# A helical minibinder on the strands and loops of elongation factor 1-beta

The surface covered by this minibinder lay on elongation factor 1-beta from unclassified Methanomassiliicoccales. It consisted of β-strands and adjoining loops, where methionine, leucine and phenylalanine side chains sat alongside charged and polar ones. All structures and outcomes described here were computed, and none was measured.

Target sequence: MGQVASVHTLMSEDPDFNYEKLGNDLQSLVPSGIKVIRTEVKPLAFGLKMLEVTCIMQDAAGLIEELEKVYSSIEGISNVEVKEVGLI

Starting binder, 92 residues: QEEENEMFELMEELVKEADGGSSRSFRRFIRLYKLFNKLLKIFEKILEKMEKQAKDGEDKKKVELLRKEYEEEQKKFEKLFKEFLERWRRSQ

Here is the predicted structure of the unmutated complex.
């Protein structure tokens, strides 16, 4: 059974959103069995920022969907976009 | 290239994929289009606040410069949207 890596972009409609704090807290928020291996605050567009999150998990049905539901439920996050999902 | 914003990088990649005409590429395009519109609304609110708080000619010039940069970025993105749709439709 292989592992899956996912890369997502999380964005807030609040231009002052504290992406660094979210990145630091994120491991405690994601579903069991998912490891947050990288978070990075990046420019998105128009001087606005976003949080890029890279996770690894077992290749199990529904885990990606659970992760995306958690991302969408984070207070202050209005958009969740997948950048990449693949076997590693 | 490394200093470009993430939206342009994602859109440029999607435009290259448009020739394949896949439903997946179209859905990703629509999601990015919706995100783009949200970003425009946020930025317009920021500019409006700055215009109301502008107290001298220097502040007004700063706002005008930002609005100009915003319009240039918007035009570039709109060109990418059109290019994606043109290629995607041609592949149908």
């Amino acid at each position: 059974m292989g592992q899956v890596a996912s890369v997502h972009t999380l964005m807030s409609e609040d231009p002052d959103f504290n992406y660094e704090k979210l990145g630091n807290d994120l491991q405690s928020l994601v579903p069991s069995g998912i490891k947050v291996i990288r978070t990075e605050v990046k420019p998105l567009a128009f001087g606005l920022k976003m949080l890029e999150v890279t996770c690894i998990m077992q290749d199990a049905a529904g885990l990606i969907e659970e992760l995306e539901k958690v991302y969408s439920s984070i207070e202050g996050i209005s958009n969740v976009e997948v950048k990449e999902v693949g076997l590693i | 290239q490394e200093e470009e914003n993430e939206m342009f990088e994602l859109m440029e990649e999607l435009v290259k994929e448009a020739d394949g005409g896949s439903s997946r590429s179209f859905r990703r395009f629509i999601r990015l289009y919706k995100l783009f519109n949200k970003l425009l609304k946020i930025f317009e609110k920021i500019l409006e606040k700055m215009e109301k708080q502008a107290k001298d000619g220097e502040d007004k010039k700063k706002v005008e410069l930002l609005r100009k940069e915003y319009e240039e970025e918007q035009k570039k993105f709109e060109k990418l949207f059109k290019e994606f749709l043109e290629r995607w439709r041609r592949s149908q």

The binder's first helix met the target strand at Pro43, Leu44 and Ala45. Its second helix ran past target Glu81, Asn79, Met11, Glu13 and Pro15, and both the second and third helices touched the target's loop residue Phe46. This design was the first incumbent, the best so far, on which the next variant was built and against which it was judged.

## The first helix and the target strands

Met7Leu changed a binder residue that lay against target Leu44 and Ala45 and shared a backbone hydrogen bond with Leu44. The variant underperformed in silico and could not be placed reliably on the target. Branched leucine may have fitted these particular surroundings less easily than flexible methionine.

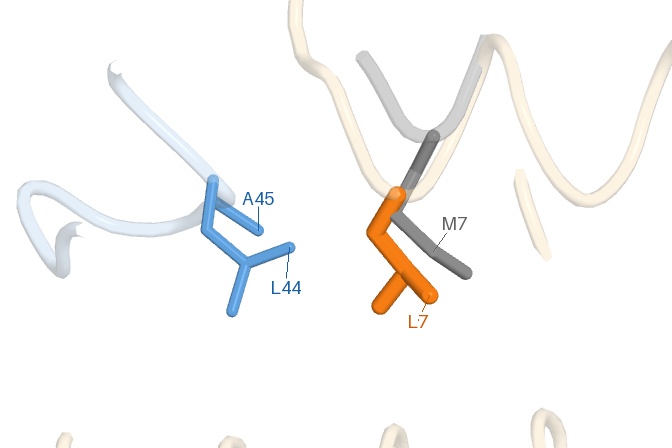
Met7Leu is shown beside target Leu44 and Ala45, with the old side chain gray, the new one orange and target residues blue. Here and below, any dashes link polar atoms that lie close in one sampled model; the discussion ignores those that don't recur across predictions.

Leu10Pro+Arg28Phe replaced a leucine resting on target Lys83 and a second-helix arginine that grazed target Val82 and Lys83. The predicted effect was strongly negative, and no dependable binding mode emerged. Proline, which lacks a backbone amide hydrogen, could have disrupted the first helix, although the two substitutions were not separated.

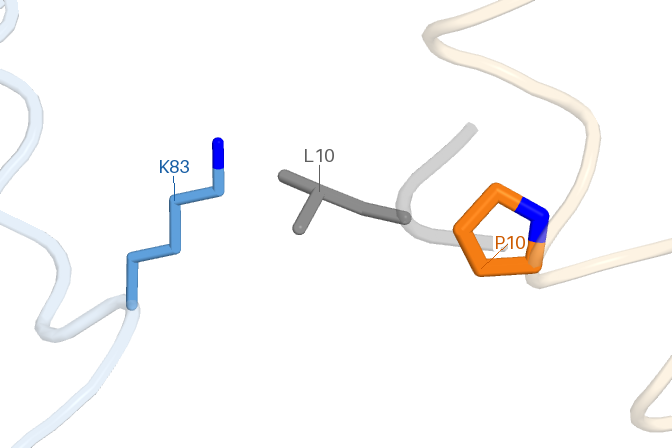
Leu10Pro is shown with target Lys83.

## The loops at target Pro15 and Phe46

Ile46Glu altered the second-helix residue that touched target Pro15. It underperformed by a wide margin in silico, leaving the binder's position uncertain. A carboxylate was probably a poor partner for the nonpolar proline ring, which offers nothing to replace lost water.

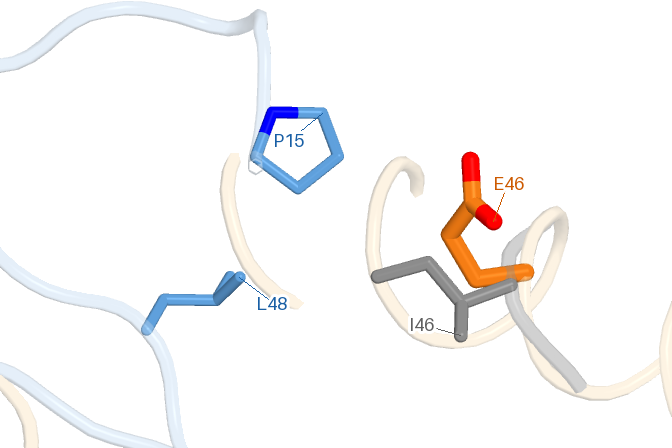
Ile46Glu, laid onto the incumbent's pose, is shown with target Pro15 and Leu48.

Phe36Leu+Tyr70Phe changed two aromatic binder residues, both in contact with target Phe46. The predicted effect was large and negative, with no trustworthy complex. Losing the ring at position 36 may have loosened the packing around Phe46, but the pair did not isolate a cause.

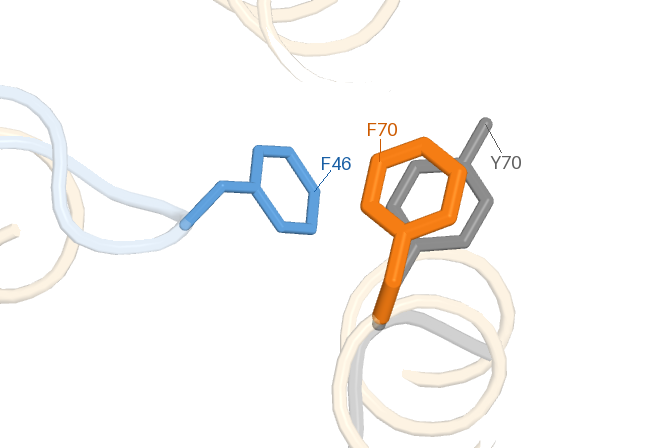
Tyr70Phe is shown near target Phe46, with the variant overlaid on the incumbent's pose.

In the third helix, Glu73Ile+Gln74Phe replaced a glutamate that touched target Phe46 and hydrogen-bonded to its backbone, along with a glutamine that only brushed it. The variant greatly underperformed in silico and had no reliable placement. Isoleucine's side chain cannot form that hydrogen bond, and the added phenylalanine may have crowded the site; either could have contributed.

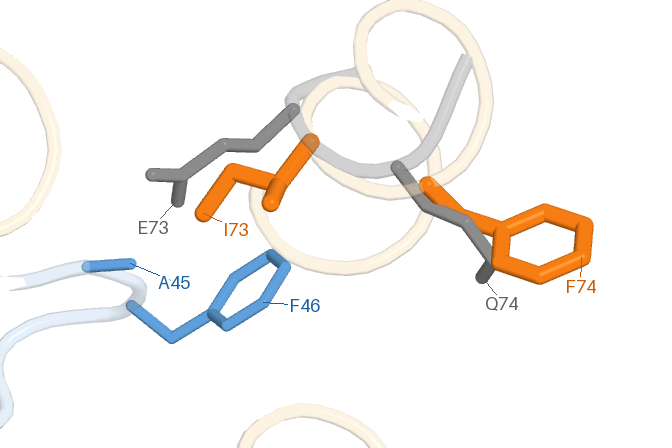
Glu73Ile+Gln74Phe, superimposed on the incumbent's pose, is shown with target Ala45 and Phe46.

## The strand faces from target Met50 to Asn79

Glu6Val changed a binder residue that contacted target Leu44, Met50 and Lys83 and shared a backbone hydrogen bond with Pro43. Its carboxylate formed a salt bridge with Lys83 but also lay close to target Glu52. The variant outperformed the starting design in silico and became the incumbent.

Val6 kept the backbone bond and nestled against target Lys42, Leu44 and Met50, while binder Leu39 lost contact with target Leu48. Removing a like-charge repulsion and covering nonpolar surface with a nonpolar side chain plausibly outweighed the lost salt bridge.

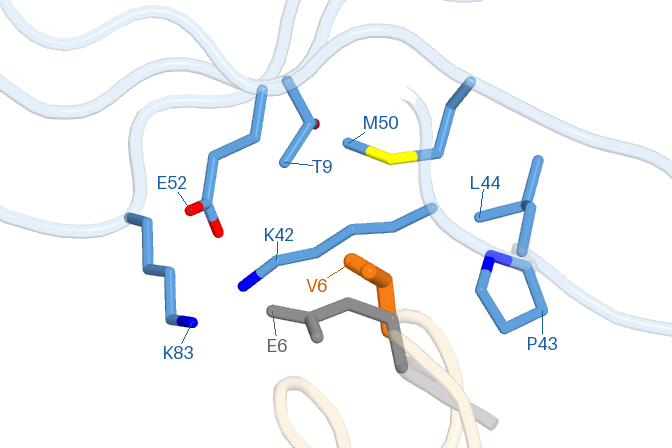
Glu6Val is shown among target Lys42, Pro43, Leu44, Met50, Glu52 and Lys83.

Leu35Trp+Tyr70Met replaced a leucine lying on target Met11 and Asn79, and a tyrosine that now touched target Phe46 and Gly47 and hydrogen-bonded to the Gly47 backbone. The predicted effect was roughly neutral, so the incumbent stayed. Trp35 reached target Thr9, Leu44, Asn79 and Glu81, and binder Ile42 picked up Met11. Met70 still met target Phe46, though binder Gln74 no longer did. Gains and losses may have cancelled.

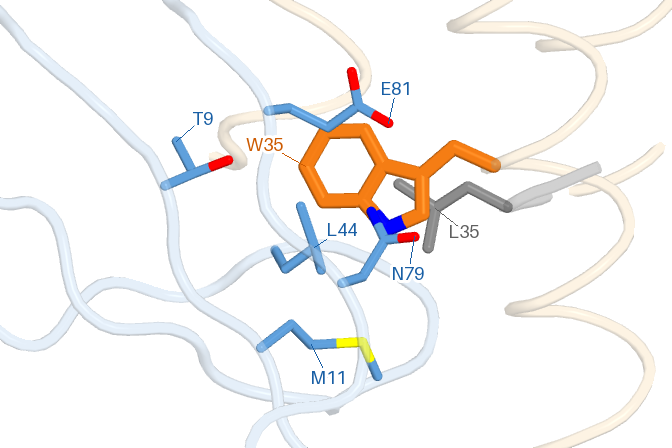
Leu35Trp is shown with target Thr9, Met11, Leu44, Asn79 and Glu81.

Lys38Asn+Ile42Met exchanged a lysine hydrogen-bonded to target Asn79 and an isoleucine touching target Glu13 and Leu48. This pair underperformed in silico. Met42 retained both neighbours, whereas Asn38 made no lasting contact. The shorter reach of asparagine was a possible cause, although a cost from methionine could not be excluded.

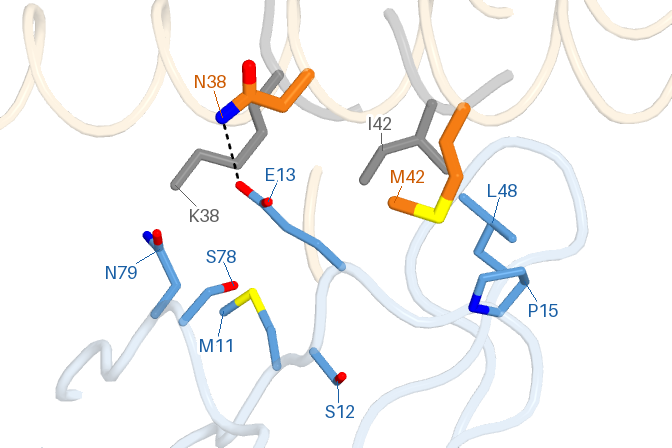
Lys38Asn+Ile42Met is shown near target Glu13, Pro15, Leu48 and Asn79.

Lys38Glu alone reversed the charge of that same partner of target Asn79. The predicted effect was negative. Glu38 found no stable partner, and binder Tyr70 lost its hydrogen bond to target Gly47. A long, positive hydrogen-bond donor seemed to suit this position near the acidic target Glu13.

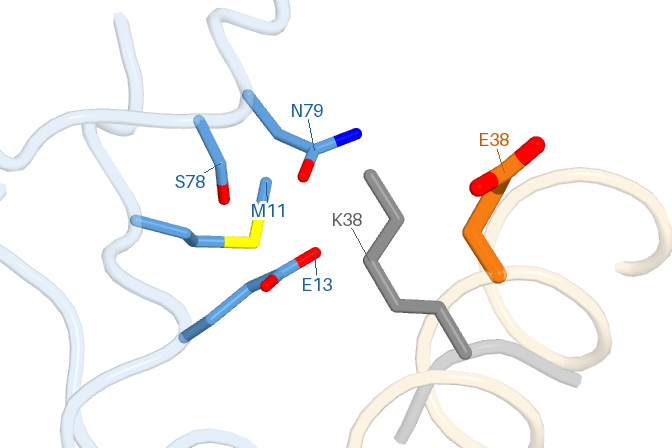
Lys38Glu is shown with target Met11, Glu13, Ser78 and Asn79.

## Between target Met11 and Phe46

Glu9Asp+Leu39Ala+Glu73Gln involved all three binder helices. Glu9 had formed a salt bridge with target Lys83, Leu39 had sat among target Met11, Leu44 and Phe46, and Glu73 had bonded to the Phe46 backbone. The variant underperformed severely in silico, and its binding geometry was unresolved. Alanine may have left a hydrophobic cavity, but the other substitutions could also have mattered.

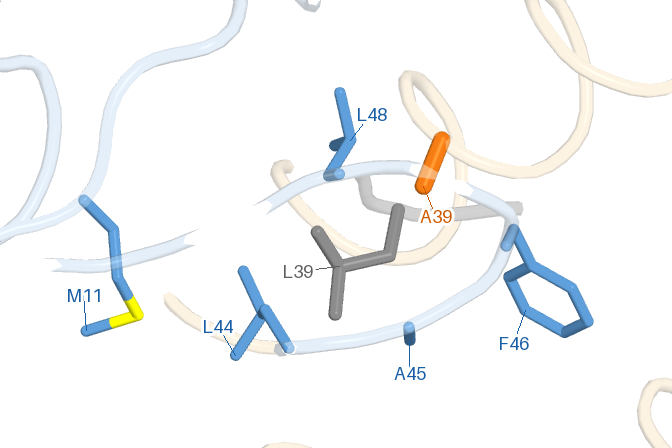
Leu39Ala is shown among target Met11, Leu44, Ala45, Phe46 and Leu48.

Glu3Trp+Leu39Val+Phe77Val changed the same leucine, a loop glutamate without persistent target contacts, and a phenylalanine lying against target Ala45 and Phe46. A strongly negative predicted effect followed, with no credible pose. Two smaller side chains may have left Phe46 poorly covered, though individual contributions remained unknown.

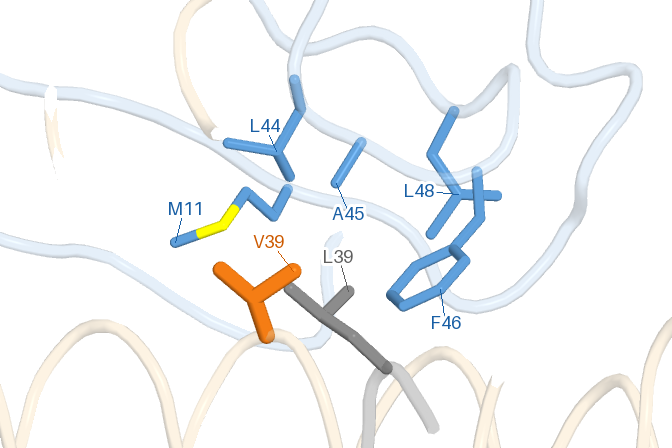
Leu39Val is shown with target Met11, Leu44, Ala45, Phe46 and Leu48.

Tyr70Asp replaced the binder tyrosine that touched target Phe46 and bonded to the Gly47 backbone. It performed about as well as the incumbent in silico and was not retained. Asp70 still contacted Phe46, and binder Leu39 regained target Leu48. The tyrosine's ring and hydrogen bond thus appeared dispensable, which cast more suspicion on Phe36Leu in the earlier pair.

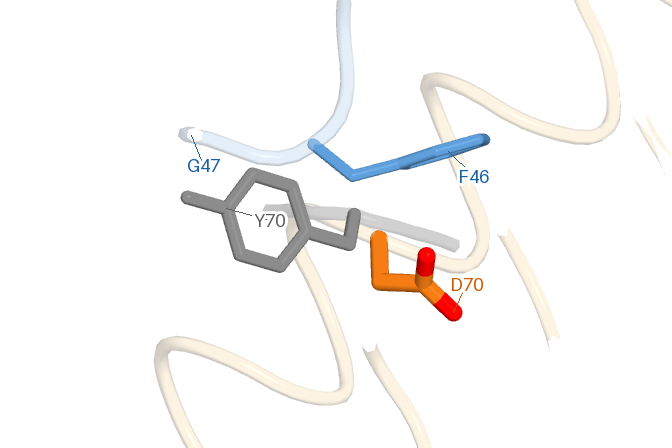
Tyr70Asp is shown beside target Phe46 and Gly47.

Leu39His changed only the binder leucine between target Met11, Leu44 and Phe46. Its predicted effect was sharply negative, and the complex could not be modelled with confidence. A flat, polar imidazole probably suited this oily patch poorly. The result agreed with the idea that Leu39 had also mattered in both triple variants.

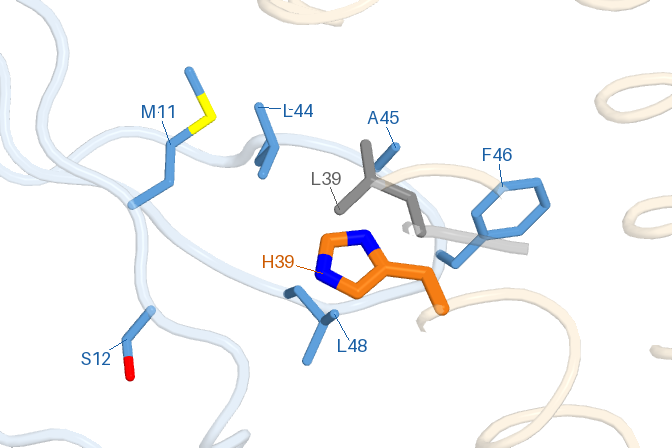
Leu39His is shown among target Met11, Leu44, Phe46 and Leu48.

Phe43Asp+Phe77Asn replaced two binder rings in contact with target Phe46, the second also touching Ala45. In silico, the variant underperformed heavily and yielded no dependable arrangement. Short polar side chains likely stripped hydrophobic cover from Phe46 and may also have weakened packing between the helices; neither was tested alone.

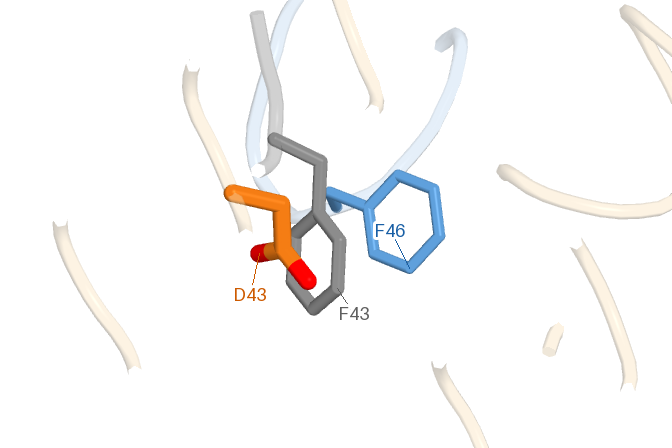
Phe43Asp is shown with target Phe46.

## The target loops and the Pro43 strand

Ile46Leu+Tyr70Ala altered the binder's contact with target Pro15 and the tyrosine beside target Phe46 and Gly47. The predicted effect was positive, and both substitutions joined Val6 in the new incumbent. Leu46 stayed on Pro15, while Ala70 only skimmed Phe46. Binder Leu39 regained target Leu48, and binder Gln74 lost its contact with Phe46. Less bulk at position 70, or leucine's different shape, may have let the helices settle better, but the contacts gave no clear explanation.

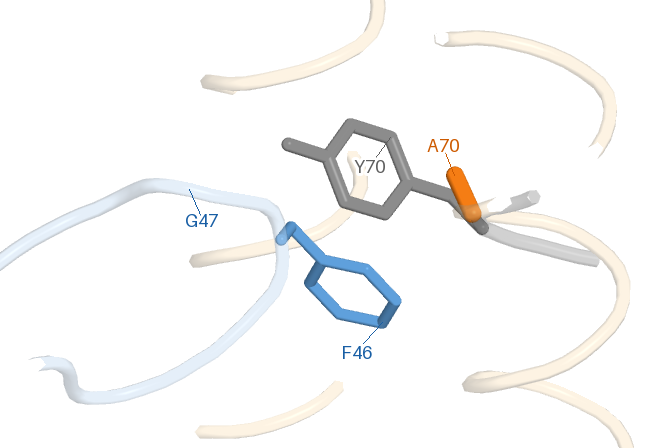
Tyr70Ala is shown with target Phe46 and Gly47.

Asn5Leu+Met7Leu+Leu40Val changed two binder residues lying on target Leu44 and Ala45, and a third touching target Phe46. The variant outperformed the incumbent in silico and replaced it. Leu5 covered target Pro43 as well as Leu44 and Ala45, Leu7 preserved methionine's contacts and backbone bond, and Val40 remained on Phe46. Binder Glu3 gained contact with Pro43, and Gln74 returned to Phe46.

Broader nonpolar coverage of the strand was a plausible reason, though no substitution could be credited separately. Met7Leu had underperformed alone, so its effect either depended on its neighbours or was outweighed here.

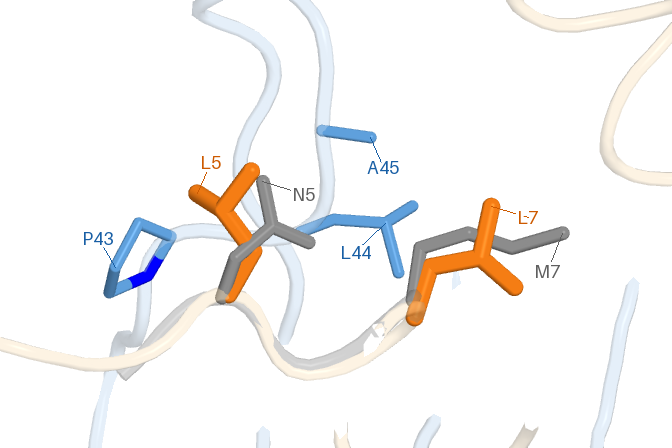
Asn5Leu and Met7Leu are shown along target Pro43, Leu44 and Ala45.

## The interface as a whole

The best design carried Asn5Leu+Glu6Val+Met7Leu+Leu40Val+Ile46Leu+Tyr70Ala. It far outperformed the starting design in silico, and its interface was predicted with confidence.

Final binder: QEEELVLFELMEELVKEADGGSSRSFRRFIRLYKLFNKLVKIFEKLLEKMEKQAKDGEDKKKVELLRKEAEEEQKKFEKLFKEFLERWRRSQ

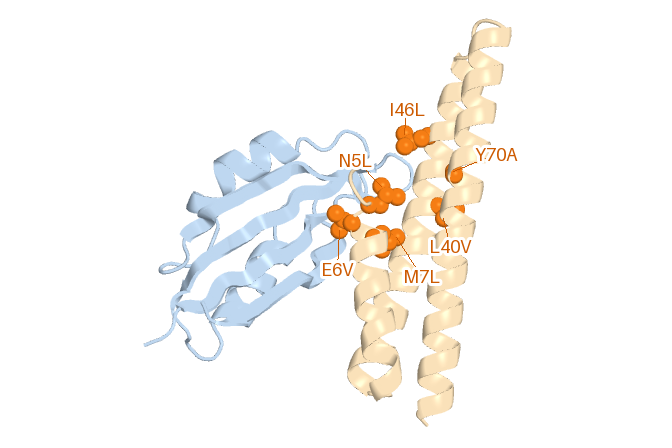
The final complex is shown with the target pale blue, the binder pale orange and side chains that differ from the start as orange spheres.

The predictions favored a hydrophobic centre, with binder Leu39 among target Met11, Leu44, Phe46 and Leu48, and binder Phe36, Phe43 and Phe77 around target Phe46. Every variant that shrank these residues or made them polar fared far worse, though only position 39 was tested alone. Along the target's Pro43 strand, the favored design had aliphatic side chains at binder positions 5 to 7, with backbone hydrogen bonds from 6 and 7. Target Pro15 was best met by leucine or isoleucine at binder position 46, while position 70 needed no large side chain.

Around that centre, the predictions favored keeping binder Lys38 near target Asn79 and Glu13 and, less certainly, binder Glu73 at the Phe46 backbone. They argued against acidic residues at binder positions 6, 38 and 46, histidine at 39, and probably proline within the first helix.